An isoleucine in a loop of the target, a phage protein from Azospirillum, is the residue around which the starting design gathers most closely. That design is a helical minibinder of 80 residues.

Target sequence: MIHEPIAEKPPRDENGWLLCSYCGMPTELLESSAEIYGKDYGPVYRCPIGCGWVGVHKNSSKFKALGRVANRELRQAKQAAHAAFDPLWRAKIHRERCKPGKARAAGYRWLAEQLGIDPGVCHIGMMNVEGCRRVVEVCRPYYRSHDHG

Starting binder sequence: QIAARLESMTFAELKALFRELVERMRGKLSPEQYAEMERRFEGIESVDTESVEENYQRKRKKFAEYWAKFLERFGVDLDQ

Predicted complex (target, then binder):
């Protein structure tokens, strides 16, 4: 049948509470990530049976999740996707002297076009592993070294 | 009913049940309902059983109650 979308809004219950993307259980909000990382890097939503977790936007008064609950594989894929994508829109800041928010928005519009997905769900935090890998693929041409000779 | 049955299962047994349900429910749901059910079961299948087993054991009742509501929404009959 049709493959799972590579990006989609995180699953939530009828009250808008974040659910685990894997086992479907309502997440637990930990106000400190120290139990997970050994250091407090801010709040996280954690799957109660341990499938994964996801952080919260900085300065979010409502503890807005960064995206879907992610296991180790997806977190690694997201790190690779950010490593490939983020420098490209950040370079636009310097090249065109535009504001960071505008550059990031333009970058994500470009990315949505390359991936053929709805711009409304085109954020790395909403992607599955396949989506993150496709981000790396579409960004790769911008990092190919030129043949020096 | 469904909750009590699910609560008695290990996580590996839950995966096996859901694999059986994927086949049993084929053709019995609308394409949209079947796709939703299958995607949710694939989520469970993707979980590393050994890594979650201890926490799953502690959360068996809550897990079973949650999933029983899901299965009831799709008209699942575990005795079929």
């Amino acid at each position: 049948m049709i493959h799972e979308p590579i990006a989609e809004k995180p699953p939530r219950d009828e009250n808008g509470w974040l659910l685990c993307s894997y086992c479907g259980m309502p997440t637990e909000l930990l106000e400190s990530s120290a139990e997970i990382y050994g250091k407090d890097y801010g709040p996280v939503y954690r799957c109660p049976i341990g499938c994964g977790w996801v952080g919260v936007h900085k300065n979010s008064s409502k503890f807005k999740a960064l995206g879907r609950v992610a296991n180790r594989e997806l977190r690694q894929a997201k790190q690779a996707a950010h490593a490939a994508f983020d420098p490209l829109w950040r370079a636009k800041i310097h090249r065109e002297r535009c504001k960071p928010g505008k550059a990031r928005a333009a970058g994500y519009r470009w990315l949505a076009e390359q991936l053929g997905i709805d711009p409304g769900v085109c954020h790395i935090g909403m992607m599955n592993v396949e989506g993150c890998r496709r981000v790396v693929e579409v960004c790769r041409p911008y990092y190919r070294s030129h043949d020096h000779g | 009913q469904i909750a009590a049955r699910l609560e008695s299962m290990t996580f590996a047994e839950l995966k096996a049940l859901f694999r059986e349900l994927v086949e049993r429910m084929r053709g019995k749901l609308s394409p949209e309902q079947y796709a939703e059910m299958e995607r949710r079961f694939e989520g469970i299948e993707s979980v590393d059983t050994e890594s979650v087993e201890e926490n799953y054991q502690r959360k068996r009742k809550k897990f079973a109650e949650y999933w029983a509501k899901f299965l009831e929404r799709f008209g699942v009959d575990l005795d079929q």

Every structure here, and every gain, loss or tie in binding, is a computational estimate rather than a measurement.

The isoleucine is target Ile49, met by binder Phe11, Val52, Asn55, Lys59 and Phe63. Another target loop, from Tyr22 to Pro26, offers backbone hydrogen bonds to binder Ile44, Tyr66 and Trp67. All mutations are in the binder, and each mutant is built on the best design so far.

## p.Glu50Ala + p.Trp67Phe

With p.Glu50Ala + p.Trp67Phe in place, the binder is predicted to fall far short of the starting design. Both positions lie in helix 4. Binder Glu50 has no stable target contact, while Trp67 donates a hydrogen bond to the backbone of target Cys23, which phenylalanine cannot do. The mutant cannot be placed reliably on the target, and neither mutation can be blamed individually.

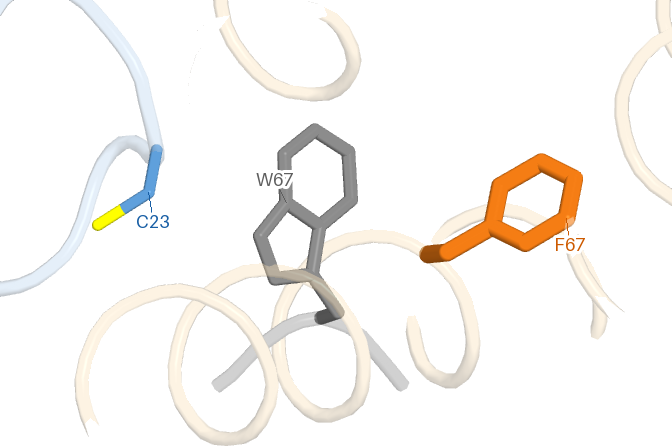
The p.Trp67Phe mutation beside target Cys23, overlaid on the earlier pose, with the old side chain gray, the new one orange and the target blue. These views use one predicted model apiece and draw its polar contacts as dashes; a bond that most other predictions lack is treated as absent in the text.

## p.Leu17Val + p.Ser51Thr + p.Lys59Asn

The p.Leu17Val + p.Ser51Thr + p.Lys59Asn mutant, set against the starting design, is a weaker predicted binder. Binder positions 17 and 51 make no lasting target contact before or after. In helix 4, Lys59 forms a salt bridge with target Glu28 and rests on Ile49, whereas the shorter, neutral asparagine only grazes Pro48 and Ile49. Losing that charge and reach plausibly explains the decline.

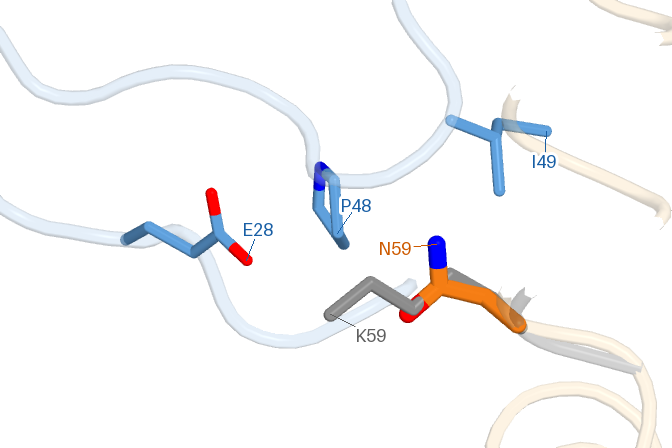
The p.Lys59Asn mutation with target Glu28, Pro48 and Ile49.

## p.Thr10Ser + p.Lys59Asn

The p.Thr10Ser + p.Lys59Asn mutant is expected to bind less avidly than the starting design. Binder loop position 10 does not engage the target with either side chain, and Asn59 again gives up the salt bridge to target Glu28. The repeated result points to p.Lys59Asn as the cost, at least among these neighbours.

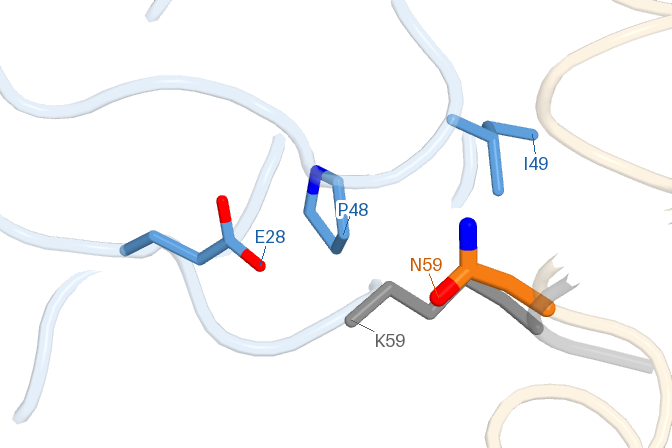
Target Glu28, Pro48 and Ile49 around p.Lys59Asn.

## p.Gly43Phe + p.Val47Phe + p.Phe63Met

With p.Gly43Phe + p.Val47Phe + p.Phe63Met, the modelled binder greatly underperforms the starting design. Originally, binder Gly43 in helix 3 brushes target Tyr22, loop residue Val47 lies against target Tyr22 and Cys51, and Phe63 in helix 4 covers target Cys23, Met25 and Ile49. The new rings may crowd Tyr22, while methionine removes a flat packing surface, but no trustworthy pose emerges to confirm either idea.

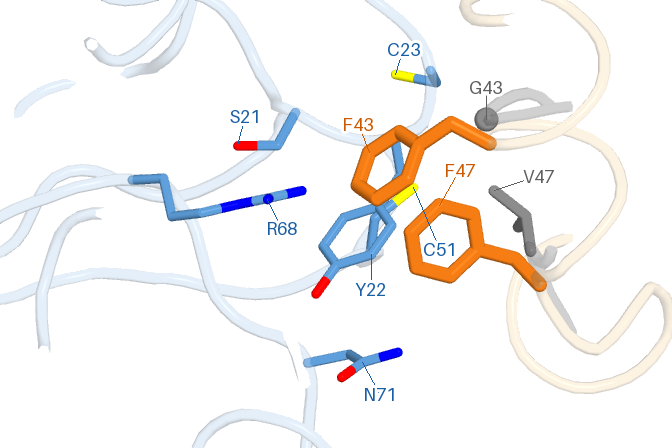
The p.Val47Phe and p.Gly43Phe mutations overlaid on the earlier pose, near target residues including Tyr22, Cys23 and Cys51.

## p.Val47Thr + p.Val52Ala

The p.Val47Thr + p.Val52Ala mutant is computed to be a far weaker binder than the starting design. Threonine brings a hydroxyl to where binder Val47 meets target Tyr22 and Cys51, and alanine shortens a helix 4 side chain resting on target Ile49. Reduced hydrophobic packing is a reasonable inference, although the mutant's placement is uncertain.

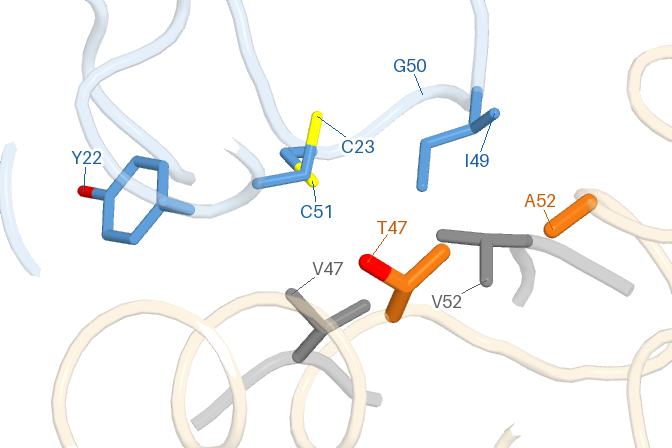
The p.Val47Thr and p.Val52Ala mutations with target Tyr22, Cys23, Ile49, Gly50 and Cys51.

## p.Ile44Val + p.Tyr66Phe

The p.Ile44Val + p.Tyr66Phe mutant is predicted to bind much less avidly than the starting design. Binder Ile44, in helix 3, touches target Cys23 and shares a backbone hydrogen bond with Tyr22. Binder Tyr66, in helix 4, lies across target Gly24, Met25 and Pro26 and hydrogen-bonds to the Gly24 backbone. Valine trims the packing surface and phenylalanine lacks the hydroxyl. Either could matter, and the mutant has no dependable pose to inspect.

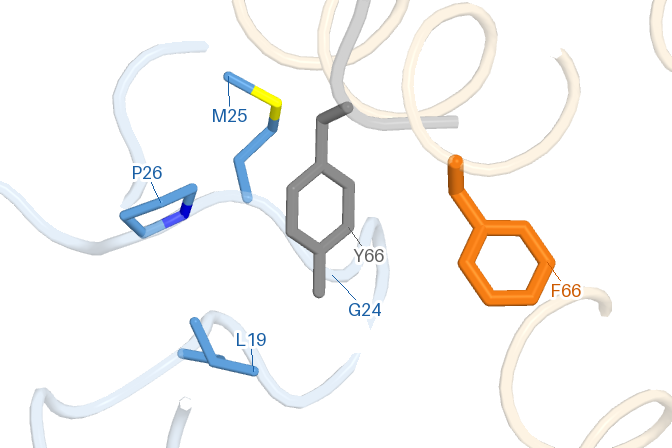
The p.Tyr66Phe mutation overlaid on the earlier pose, with target Leu19, Gly24, Met25 and Pro26.

## p.Gly43Glu + p.Phe63Asp

With p.Gly43Glu + p.Phe63Asp in place, the binder is expected to trail the starting design by a wide margin. Aspartate puts a charge where binder Phe63 covers target Cys23, Met25 and Ile49, and glutamate adds another near target Tyr22. Burying a carboxylate against nonpolar side chains is generally costly, which may be why no convincing complex is modelled.

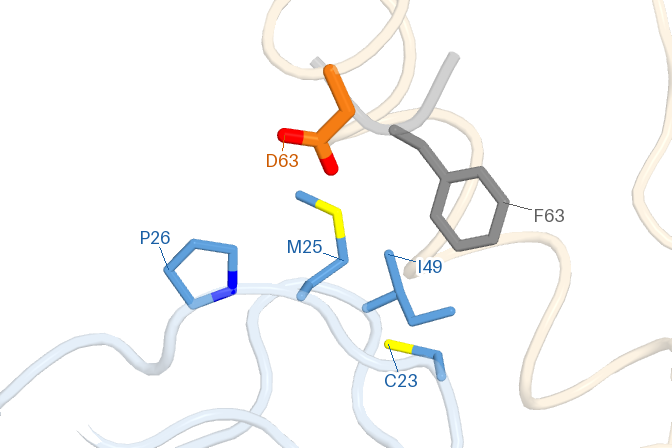
The p.Phe63Asp mutation overlaid on the earlier pose, with target Cys23, Met25, Pro26 and Ile49.

## p.Val52Gly + p.Asn55Leu + p.Lys59Asn

The p.Val52Gly + p.Asn55Leu + p.Lys59Asn mutant, set against the starting design, is a stronger predicted binder, and all three mutations carry forward. In helix 4, Gly52 lets go of target Ile49, but Leu55 spreads over target Arg46, Pro48 and Ile49, where asparagine met only Ile49. Binder Asn59 now rests on target Pro48 and hydrogen-bonds to its backbone and to Glu28.

The binder also shifts. Its Arg58 gains a salt bridge with target Glu35, its Arg40 reaches Cys23, and its Val47 exchanges Tyr22 for Gly50. Binder Ile44 loses its hydrogen bond to target Tyr22, and Phe63 leaves target Cys23. Asn59, unhelpful earlier, seems to suit this arrangement. The nonpolar leucine may encourage the shift, but its effect is not isolated.

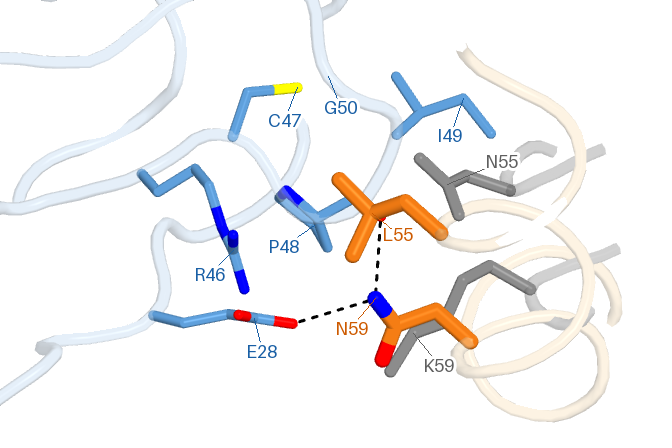
The p.Asn55Leu and p.Lys59Asn mutations with target Glu28 and Arg46 through Gly50.

## p.Ser51Glu + p.Tyr66His

The p.Ser51Glu + p.Tyr66His mutant is expected to bind far less avidly than the best design so far. Binder position 51 still has no persistent target contact. His66 keeps the hydrogen bond to target Gly24 and the packing against Gly24 and Met25, but loses Pro26. This suggests that tyrosine's larger ring matters, though the added charge at position 51 could also contribute.

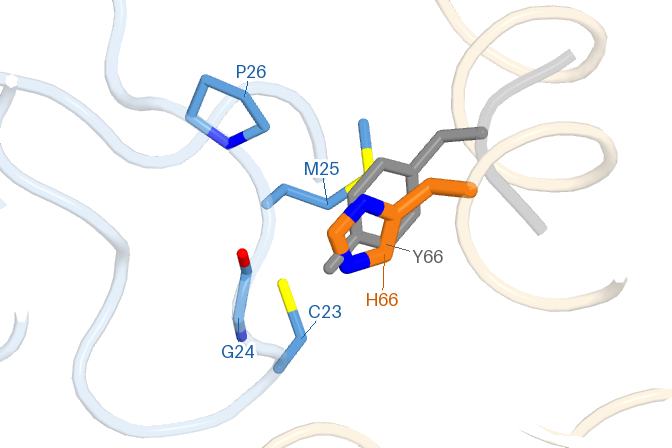
The p.Tyr66His mutation with target Cys23, Gly24, Met25 and Pro26.

## p.Gly43Ala + p.Lys62Leu

With p.Gly43Ala + p.Lys62Leu in place, the binder is predicted to roughly match the best design so far, and neither mutation is kept. Binder Ala43 settles against target Tyr22 and Cys23, where glycine made only glancing contact. In helix 4, Leu62 retains lysine's contact with target Met25 and adds Pro48. Binder Ile44 loses target Cys23, however, so gains and losses may cancel.

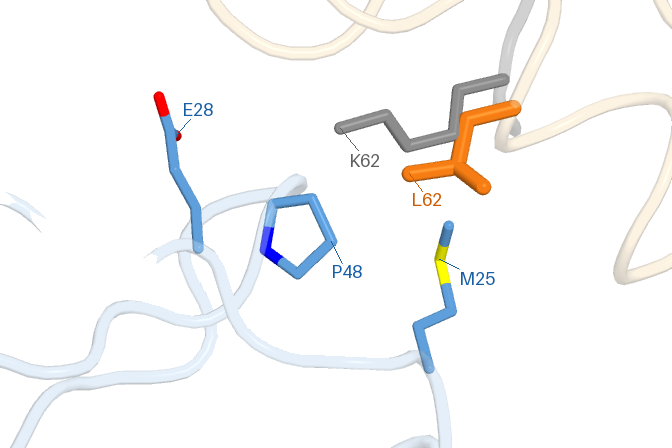
The p.Lys62Leu mutation with target Met25, Glu28 and Pro48.

## p.Arg58Tyr + p.Lys62Ala + p.Trp67Val

The p.Arg58Tyr + p.Lys62Ala + p.Trp67Val mutant is modelled as a much weaker binder than the best design so far. Tyrosine relieves binder Arg58's close approach to the like-charged target Arg46, but forfeits the salt bridge with Glu35. The other mutations shrink helix 4 side chains that together cover target Met25 and Cys23. These losses may add up, though the mutant cannot be positioned with confidence.

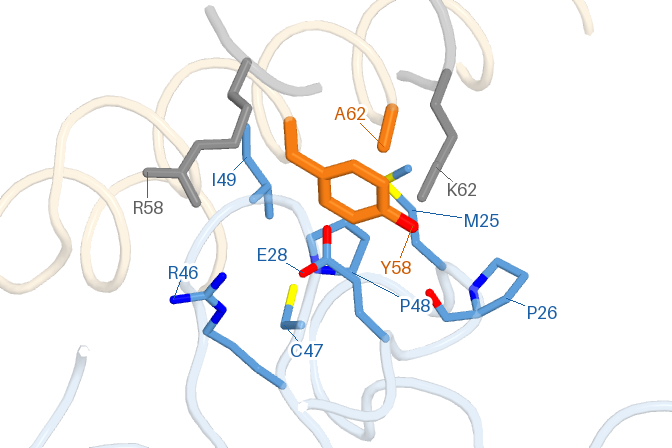
The p.Lys62Ala and p.Arg58Tyr mutations overlaid on the earlier pose, with target residues including Met25, Glu28, Arg46 and Pro48.

## p.Met37Phe + p.Asn59Gln + p.Tyr66His

The p.Met37Phe + p.Asn59Gln + p.Tyr66His mutant is predicted to bind far less avidly than the best design so far. Binder position 37, in helix 3, has no stable target contact either way. The longer Gln59 still bonds to target Glu28 but loses Pro48, and binder Leu55 slips off target Arg46 and Pro48. His66 again misses target Pro26. New contacts from binder Val47 to target Ile49 and from binder Phe63 to target Pro48 apparently do not compensate.

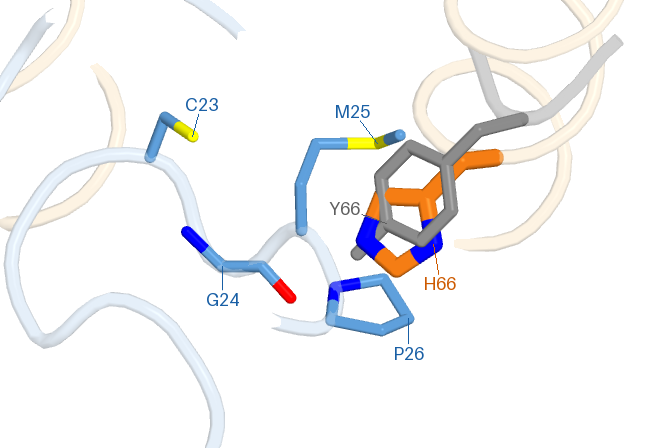
Target Cys23 through Pro26 beside p.Tyr66His.

## p.Gly43Ala + p.Asn59Lys + p.Phe63Tyr

With p.Gly43Ala + p.Asn59Lys + p.Phe63Tyr, the binder is computed to fall far behind the best design so far. Ala43 appeared in a neutral mutant, making it the less likely cause. Restoring binder Lys59 may sacrifice asparagine's fit against target Pro48, while Tyr63 brings a hydroxyl toward nonpolar target Met25 and Ile49. Without a reliable pose, both explanations remain tentative.

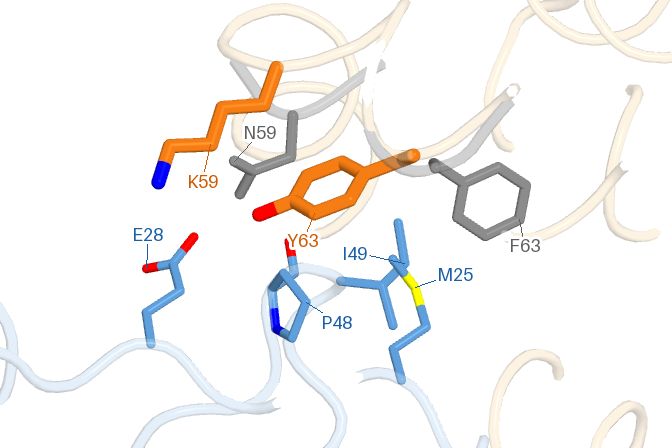
The p.Phe63Tyr and p.Asn59Lys mutations overlaid on the earlier pose, with target Met25, Glu28, Pro48 and Ile49.

## p.Leu14Val + p.Trp67Phe

The p.Leu14Val + p.Trp67Phe mutant, set against the best design so far, is a stronger predicted binder, and both mutations carry forward. Binder position 14, in helix 2, has no lasting target contact, and Phe67 covers target Cys23 and Met25 just as tryptophan does. The contacts therefore do not explain the gain. Trp67 had already lost its original hydrogen bond to target Cys23, which may be why phenylalanine fares better here than in the first mutant.

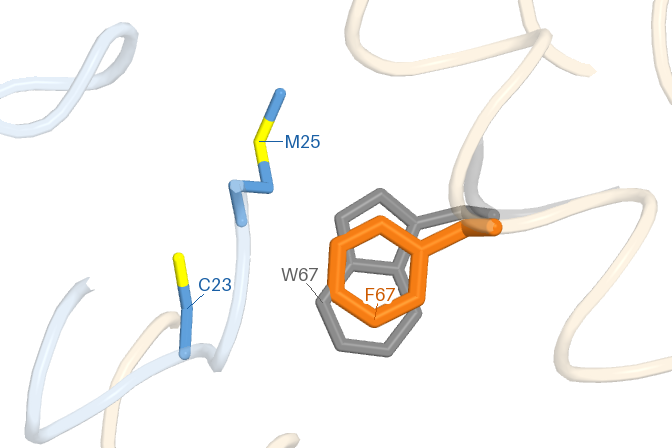
The p.Trp67Phe mutation with target Cys23 and Met25.

## p.Glu32Tyr + p.Arg40Asn + p.Val47Phe

The p.Glu32Tyr + p.Arg40Asn + p.Val47Phe mutant is expected to bind much less avidly than the best design so far. In binder helix 3, Glu32 only skims target Ile2, while Arg40 leans on target Cys23, which asparagine may be too short to reach. Phenylalanine may again be too bulky for binder position 47, now against target Gly50 and Cys51. No credible pose is available to distinguish these possibilities.

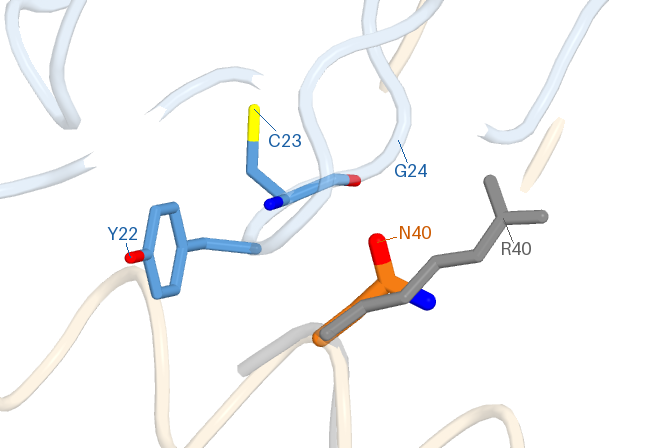
The p.Arg40Asn mutation overlaid on the earlier pose, with target Tyr22, Cys23 and Gly24.

## p.Phe11Ile + p.Val47Ile + p.Tyr66Phe

With p.Phe11Ile + p.Val47Ile + p.Tyr66Phe in place, the binder is predicted to underperform the best design so far. Binder position 11, in helix 2, loses its faint contact with target Ile49, while binder Ile47 and Tyr56 gain packing there. Phe66 still covers target Gly24, Met25 and Pro26 but cannot hydrogen-bond to Gly24. That missing bond plausibly outweighs the extra packing.

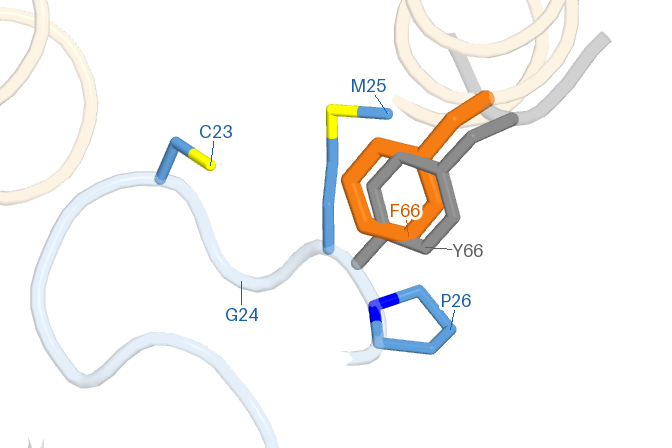
The p.Tyr66Phe mutation with target Cys23, Gly24, Met25 and Pro26.

## The resulting design

The best design overall carries p.Leu14Val + p.Val52Gly + p.Asn55Leu + p.Lys59Asn + p.Trp67Phe. It is predicted to bind far better than the starting design, and its interface is modelled with confidence.

Final binder sequence: QIAARLESMTFAEVKALFRELVERMRGKLSPEQYAEMERRFEGIESVDTESGEELYQRNRKKFAEYFAKFLERFGVDLDQ

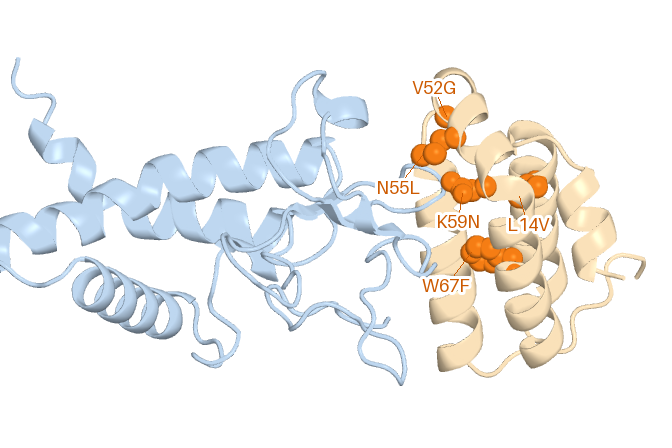
The final complex, with the target pale blue, the binder pale orange and the side chains that differ from the start as orange spheres.

## What the predictions favor

The predictions favor a binder whose helix 4 spans both target loops. Around target Pro48 and Ile49, they favor nonpolar side chains at binder Leu55 and Phe63, supported by Ile44, with a compact Val47 against target Gly50 and Cys51. A short amide at binder position 59 bonds to the Pro48 backbone, but is favored only in designs that also carry Gly52 and Leu55.

Along target Cys23 to Pro26, tyrosine is preferred at binder position 66, since it alone among the residues tried supplies both the Gly24 hydrogen bond and Pro26 packing. An aromatic ring at binder position 67 covers target Cys23 and Met25, and the long Arg40 side chain also meets Cys23. Positive binder residues complete the final model: Arg58 pairs with target Glu35, and Lys62 with target Glu28, which no longer bonds to Asn59.

Because every mutant combines mutations, the cautions are inferences. The predictions argue against a large ring or polar group at binder position 47, a charge or hydroxyl at 63, replacing Tyr66, and stripping positions 58, 62 and 67 of their charge or bulk together. They also suggest that added contacts alone are not enough, and that a rejected mutation deserves another look once the pose has moved.